NusG is a bacterial transcription factor that associates with RNA polymerase and regulates elongation and termination. The site addressed here spans several of its strands, neighbouring loops and the side of a helix, and the design is a 67-residue helical minibinder. Every structure and outcome below is computed, and none has been measured.

Target sequence: MTNWFVLHIRSGQEKKVKRYLENLQAKLPDQVKRVLLPTEQVTEMSEGEKKIKSQYFMPGYMILELEDNEEILHEIQTIPGILGFLGDGKNPAPLSEEEVKNILSLVEERKEKPLLQYEFARGDQVEIRDGPFANFSGLVEEVNSEKEKIKVSVSIFGRSTLVELDVWQVEKV

Starting binder: PSKEERIRLRRESIAQMDRNAAATLARHEEALRRDPSEEIRRIGERFLRHYLDGRQILVKDLRRIES

The binder lays two helices across the site. Helix 1 runs from the target's His8 and Tyr61 toward Met45, and helix 2 returns past Glu40 and Phe57 to Leu86 and Leu95. Substitutions are always in the binder, and each trial is compared with the parent, the best design up to that point.

Trial 1 combines N20D and I57K. The binder's Asn20, in helix 1, rests on target Pro59, and its Ile57, in helix 2, lies against Leu95, Glu99 and Ile103. Predicted binding deteriorates sharply versus the parent, and no reliable pose emerges. A lysine among mostly nonpolar neighbours is a plausible cause, though the new aspartate could contribute too.

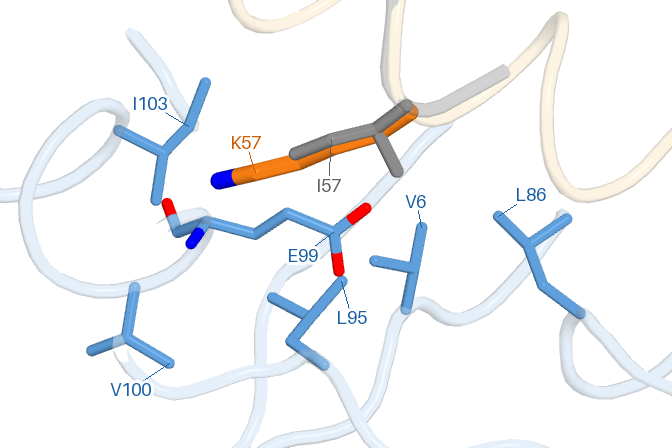
I57K overlaid on the parent's pose near target Leu95, Glu99 and Ile103, with the old side chain gray, the new one orange and target residues blue. Each close-up shows one of several predicted models, with close polar atoms joined by dashes; the description keeps to bonds found in a majority of the models.

Trial 2 makes D61F, late in helix 2. The aspartate touches target Leu86 and hydrogen-bonds to the backbone of Gly87. In the D61F variant, the binder's modelled hold on the target is far weaker, and its placement is uncertain. Phenylalanine cannot make that hydrogen bond and may be too bulky beside this loop.

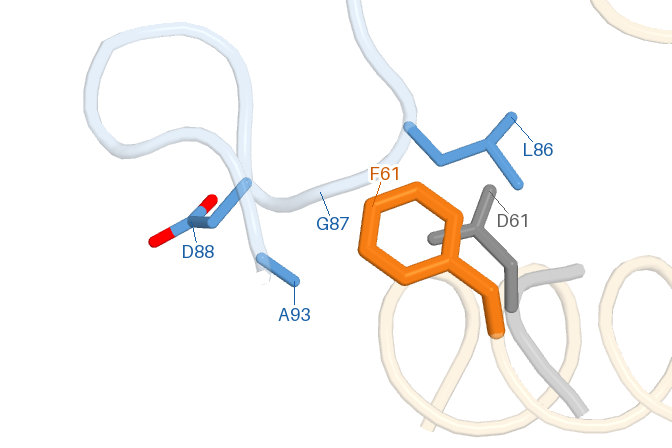
D61F overlaid on the parent's pose near target Leu86 and Gly87.

Trial 3 pairs R46F with F47M in the middle of helix 2. Arg46 forms a salt bridge with target Glu40, while Phe47 covers Glu40, Val42, Gln55 and Phe57. Carrying both, the predicted complex appears much less stable than the parent, with no dependable arrangement. A charge pair and an aromatic contact go together, so their costs cannot be separated.

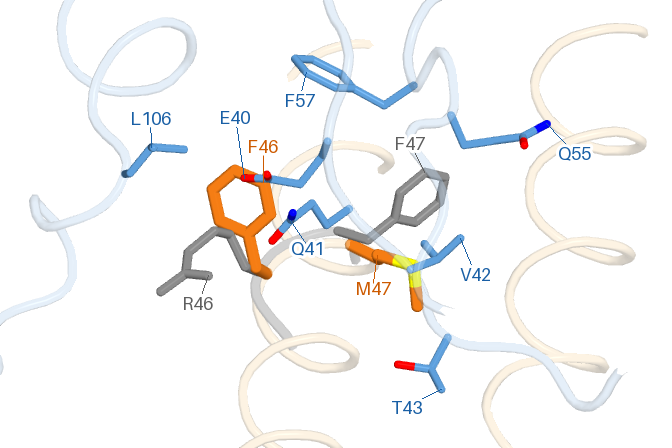
R46F and F47M overlaid on the parent's pose near target Glu40, Val42 and Phe57.

Trial 4 tests R10I and L58F. Arg10, in helix 1, hydrogen-bonds to the backbone of target Phe85, and Leu58, in helix 2, nestles against the target's Met58, Tyr61 and Leu86. Introduced into the parent, the pair produces a predicted loss in binding and leaves the pose unresolved. Isoleucine offers no side-chain hydrogen bond, and phenylalanine may crowd the space leucine fills.

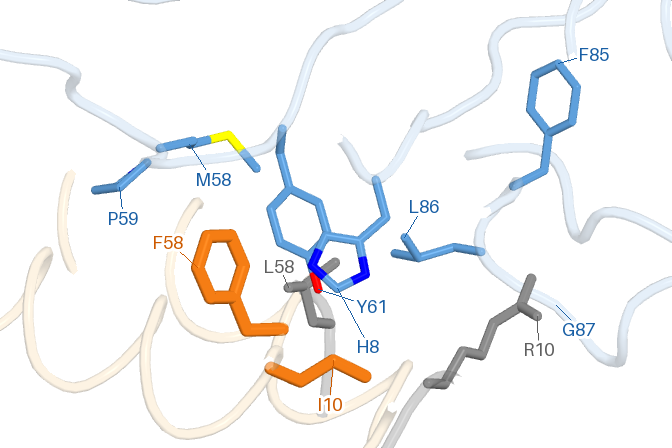
R10I and L58F with target Met58, Tyr61, Phe85 and Leu86.

Trial 5 brings together E39D and L58G in helix 2. Glu39 has no consistent target contact, whereas Leu58 occupies the nonpolar patch at the target's Met58 and Tyr61. As a result of these substitutions, much predicted affinity is lost, and the binder finds no convincing position. Glycine is the likelier culprit, since it empties the patch and destabilizes helices, but it is not tested alone.

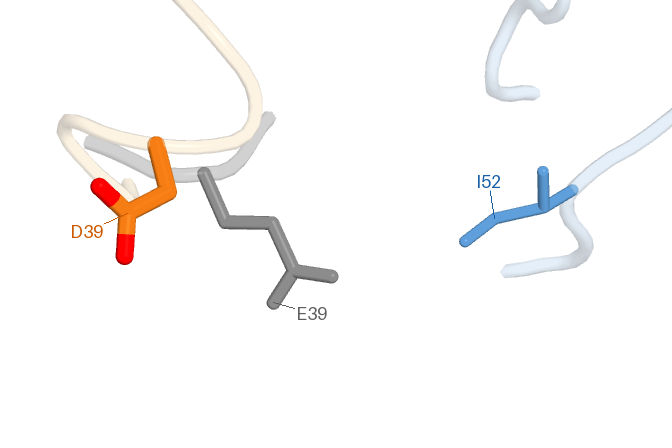
E39D overlaid on the parent's pose near target Ile52.

Trial 6 makes D53L in helix 2, where the aspartate lies against Asn102 of the target's helix. Adding D53L is expected to make binding much tighter. Leucine keeps Asn102 and also reaches Ile103, probably suiting this partly nonpolar surface better than a carboxylate, which is costly to strip of water. Elsewhere, binder Arg10 trades the Phe85 backbone for hydrogen bonds to target His8 and Tyr61. This variant becomes the parent.

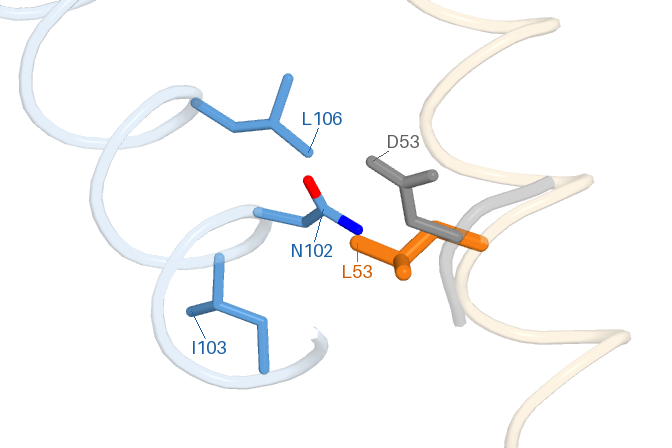
D53L with target Asn102, Ile103 and Leu106.

Trial 7 tries L58M, replacing the leucine that meets the target's Met58, Tyr61 and Leu86. Predicted binding deteriorates versus the parent. Methionine touches the same residues, although binder Arg10 loses its bond to Tyr61. The contacts explain little here; a flexible, unbranched chain may simply fit less snugly.

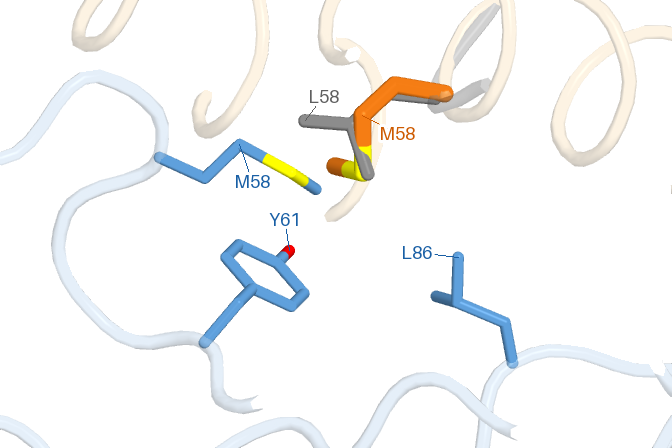
L58M with target Met58, Tyr61 and Leu86.

Trial 8 makes D61N, removing the charge from the residue beside target Leu86 and Gly87. In this variant, the binder's computed hold is weaker. Asparagine preserves both local contacts, but binder Arg10 loses its bonds to His8 and Tyr61, and binder His28 its bond to Thr43. Together with D61F, this suggests the charge matters, though no direct partner accounts for it.

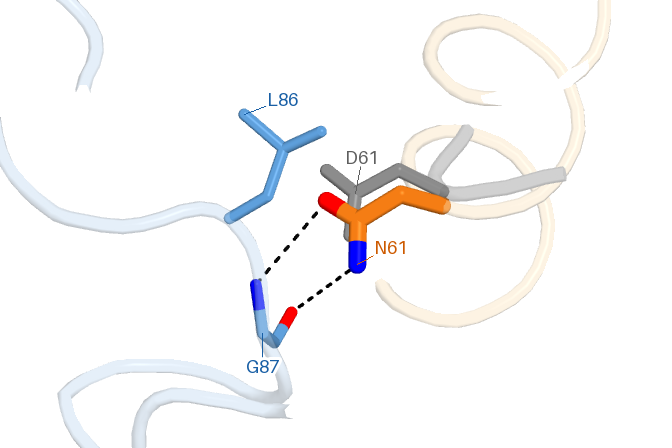
D61N with target Leu86 and Gly87.

Trial 9 combines R49L and K60E in helix 2. Arg49 and Lys60 form salt bridges with target Glu109 and Glu99, respectively. Carrying these substitutions, the modelled complex appears far less stable than the parent, and no trustworthy pose remains. Neither bridge can form, and the new glutamate would face a like charge, so this acidic target helix probably prefers basic neighbours.

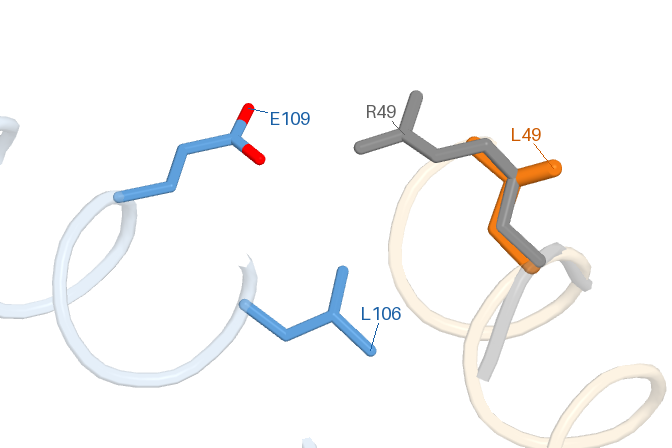
R49L overlaid on the parent's pose near target Leu106 and Glu109.

Trial 10 makes R46W, replacing the arginine paired with target Glu40. Introduced into the parent, R46W produces a loss in predicted binding. Tryptophan leans on target Arg110 instead, and binder Asn20 loses its hydrogen bonds to Gln55 and the Tyr56 backbone. The new packing apparently does not repay the missing salt bridge.

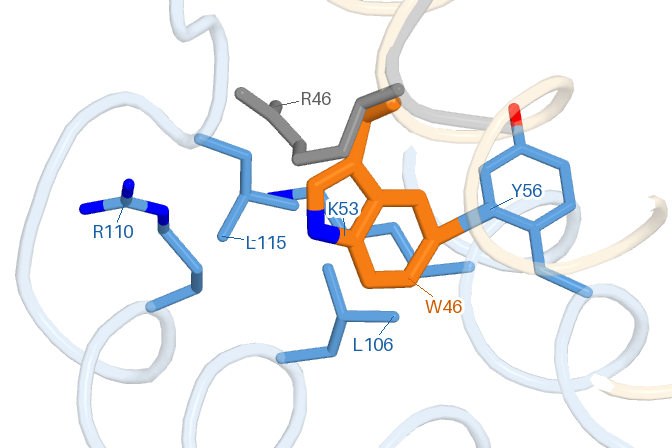
R46W, with the parent overlaid on the variant's pose, near target Leu106 and Arg110.

Trial 11 pairs M17R with L52Q. Met17, in helix 1, touches target Met58, while Leu52, in helix 2, makes no lasting target contact. As a result of the pair, predicted affinity is gained. Arg17 hydrogen-bonds to the backbone of target Phe57, and Gln52 stays clear of the target. Binder His50 also gains a bond to Glu109, while Asn20 loses its bonds. The arginine's long reach to the backbone is a plausible reason, but neither substitution is isolated. Both are carried forward in the new parent.

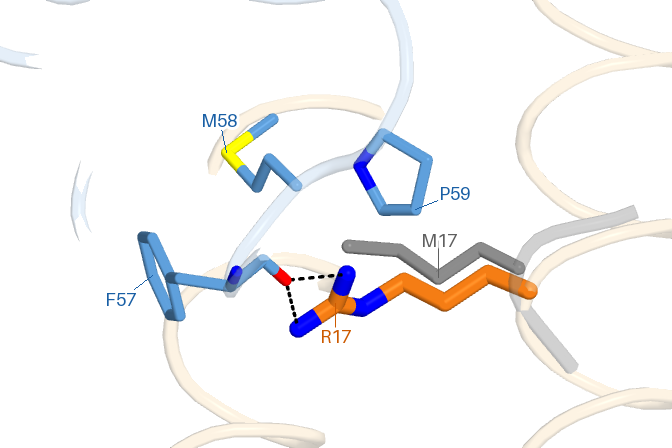
M17R with target Phe57, Met58 and Pro59.

Trial 12 tests R17N and F47R. Arg17 holds the target's Phe57 backbone, and Phe47 lies over Glu40 and Val42. Adding the pair should, by prediction, make binding much weaker. Asn17 retains the backbone bond and Arg47 forms a salt bridge with Glu40, but the binder shifts, and its Thr24 and His28 let go of target Val42 and Thr43. The new bridge seems a poor trade for the aromatic packing, though Asn17 may share the blame.

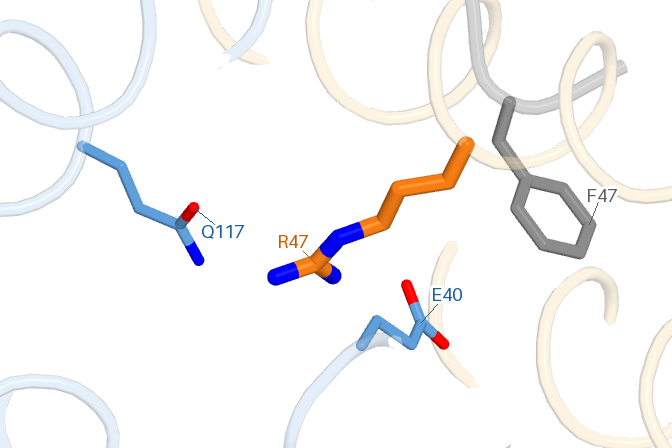
F47R, with the parent overlaid on the variant's pose, near target Glu40 and Gln117.

Trial 13 combines T24S and E39Y. Thr24, in helix 1, sits on target Val42, and Glu39 by now pairs with Lys50 and touches Ile52. Predicted binding deteriorates versus the parent. Serine only grazes Thr43 and Gln55, while tyrosine keeps Ile52 and reaches Leu115 and Leu116. Losing the Val42 contact, the salt bridge or both probably outweighs that extra surface.

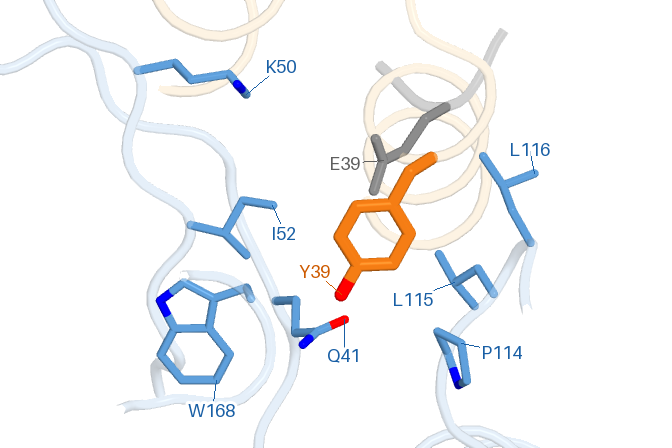
E39Y with target Lys50, Ile52, Leu115 and Leu116.

Trial 14 makes R6Y and L58F. Arg6, early in helix 1, just brushes target Gly87, and Leu58 rests on the target's Met58 and Tyr61. In this variant, the binder's predicted hold is far weaker. Tyr6 finds no regular partner. The new phenylalanine keeps leucine's contacts and adds Leu86, but binder Leu9 and Arg10 lose target His8, and Ser13 loses its bond to Tyr61. The larger ring may push helix 1 out of place, although an effect of Tyr6 cannot be excluded.

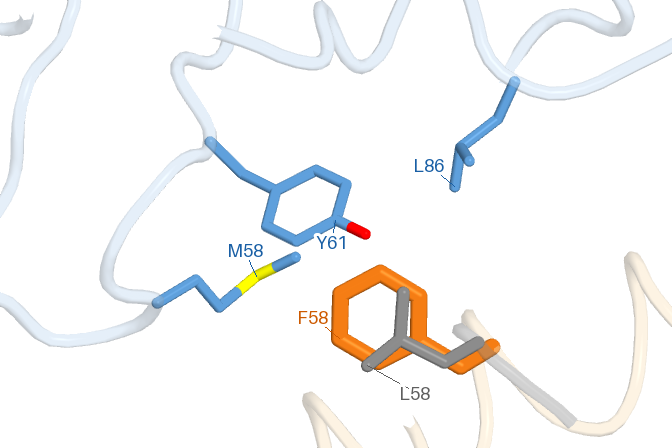
L58F with target Met58, Tyr61 and Leu86.

Trial 15 makes L58S alone, at the same contact with the target's Met58 and Tyr61. Carrying L58S, the computed complex appears much less stable than the parent and has no well-defined pose. Serine is small and polar, so it likely leaves the patch unfilled. With the glycine, methionine and phenylalanine variants, this points to a need for leucine's size and shape.

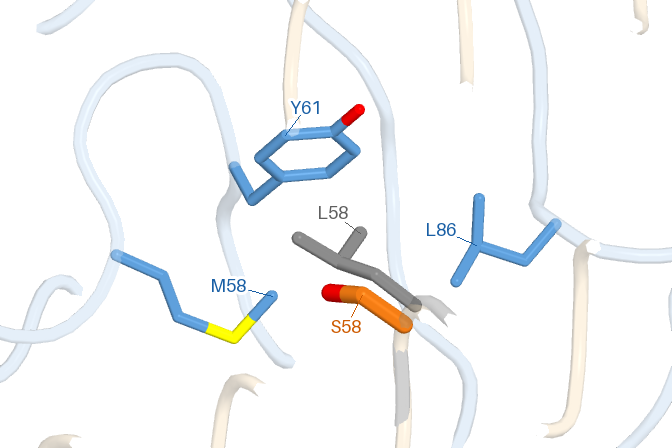
L58S overlaid on the parent's pose near target Met58, Tyr61 and Leu86.

Trial 16 makes I57F. The isoleucine fits among target Met58, Leu95 and Glu99. Introduced into the parent, I57F produces a large predicted loss in binding, and the binder cannot be placed reliably. Nonpolar character alone seems insufficient, perhaps because a rigid ring does not fit this space.

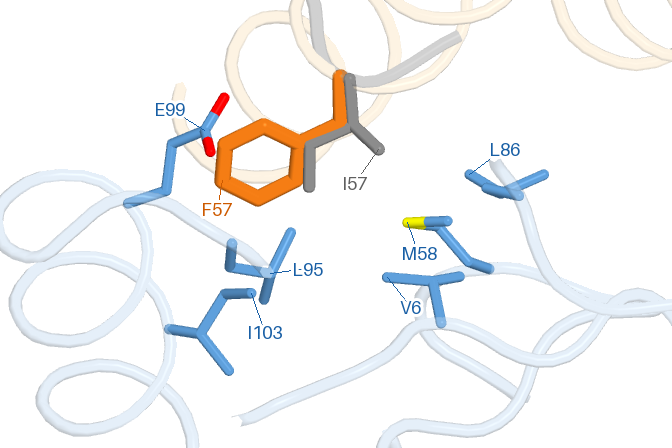
I57F with target Met58, Leu95, Glu99 and Ile103.

Trial 17 tries T24V, where threonine meets target Val42. As a result of T24V, predicted affinity is neither appreciably gained nor lost. Valine keeps the contact with nearly the same shape, suggesting that the branched side chain matters more than its hydroxyl. The parent keeps threonine.

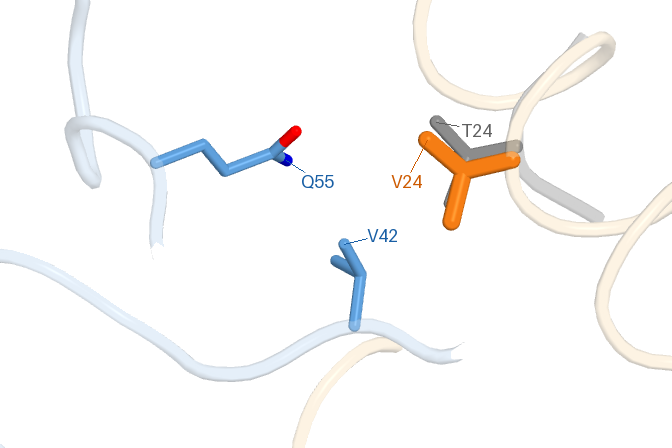
T24V with target Val42 and Gln55.

Trial 18 makes F47R alone, replacing the ring over target Glu40 and Val42. Adding F47R is expected to make binding much weaker. Arginine touches Val42 without bridging to Glu40, while binder Thr24, His28 and Ile40 lose their contacts with Val42 and Thr43. This substitution could thus account for the loss in trial 12, and the ring probably helps seat both helices on the strand.

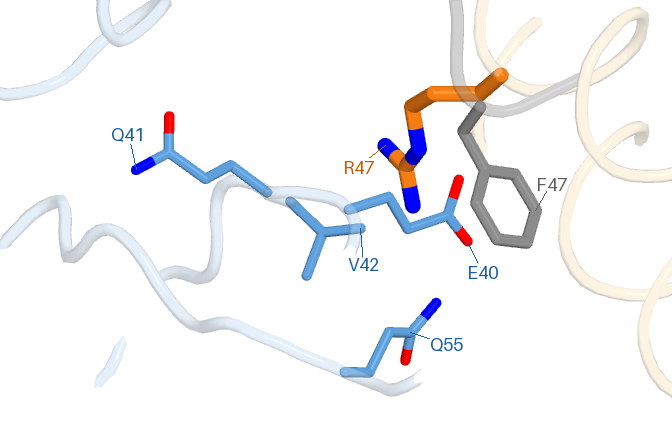
F47R with target Glu40, Val42 and Gln55.

Trial 19 makes L53V. In the parent, the leucine touches target Phe57, Asn102 and Ile103. Predicted binding holds about steady versus the parent. Valine keeps Phe57 and Asn102 but not Ile103, so the benefit of D53L probably comes more from exchanging a charge for a nonpolar group than from reaching Ile103. Leucine is retained.

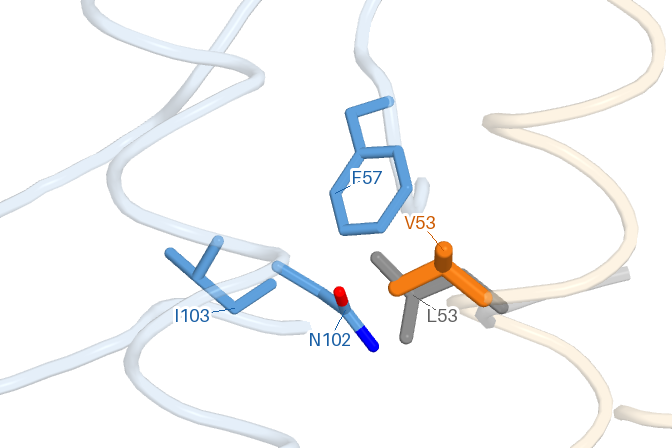
L53V with target Phe57, Asn102 and Ile103.

The best design overall is the one from trial 11, carrying M17R, L52Q and D53L. It is predicted to bind far better than the start, with a confidently modelled interface.

Final binder: PSKEERIRLRRESIAQRDRNAAATLARHEEALRRDPSEEIRRIGERFLRHYQLGRQILVKDLRRIES

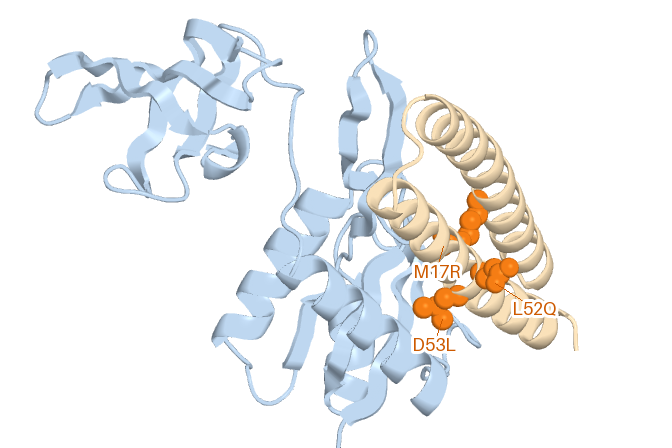
The whole final complex, with the target pale blue, the binder pale orange and the side chains that differ from the start as orange spheres.

For this target, the predictions favor a closely fitted nonpolar face on helix 2. That means phenylalanine at binder position 47 over target Val42, leucine or valine at 53 beside Phe57 and Asn102, isoleucine at 57 against Leu95, and leucine at 58 against Met58 and Tyr61. In helix 1, threonine or valine serves at 24.

Around that face, they favor aspartate at binder position 61 beside the target's Gly87 backbone, and arginine at 46, which pairs with Glu109 in the final model. Evidence from paired substitutions also supports Arg10 toward target His8, Arg17 toward the Phe57 backbone (introduced with Gln52), Glu39 toward Lys50, and basic residues at 49 and 60 along the target's acidic helix.

They disfavor charge at binder positions 47 and 53, aromatic rings at 46, 57, 61 and probably 58, and small side chains at 58. Even conservative changes such as L58M and D61N lower predicted binding while keeping their local contacts.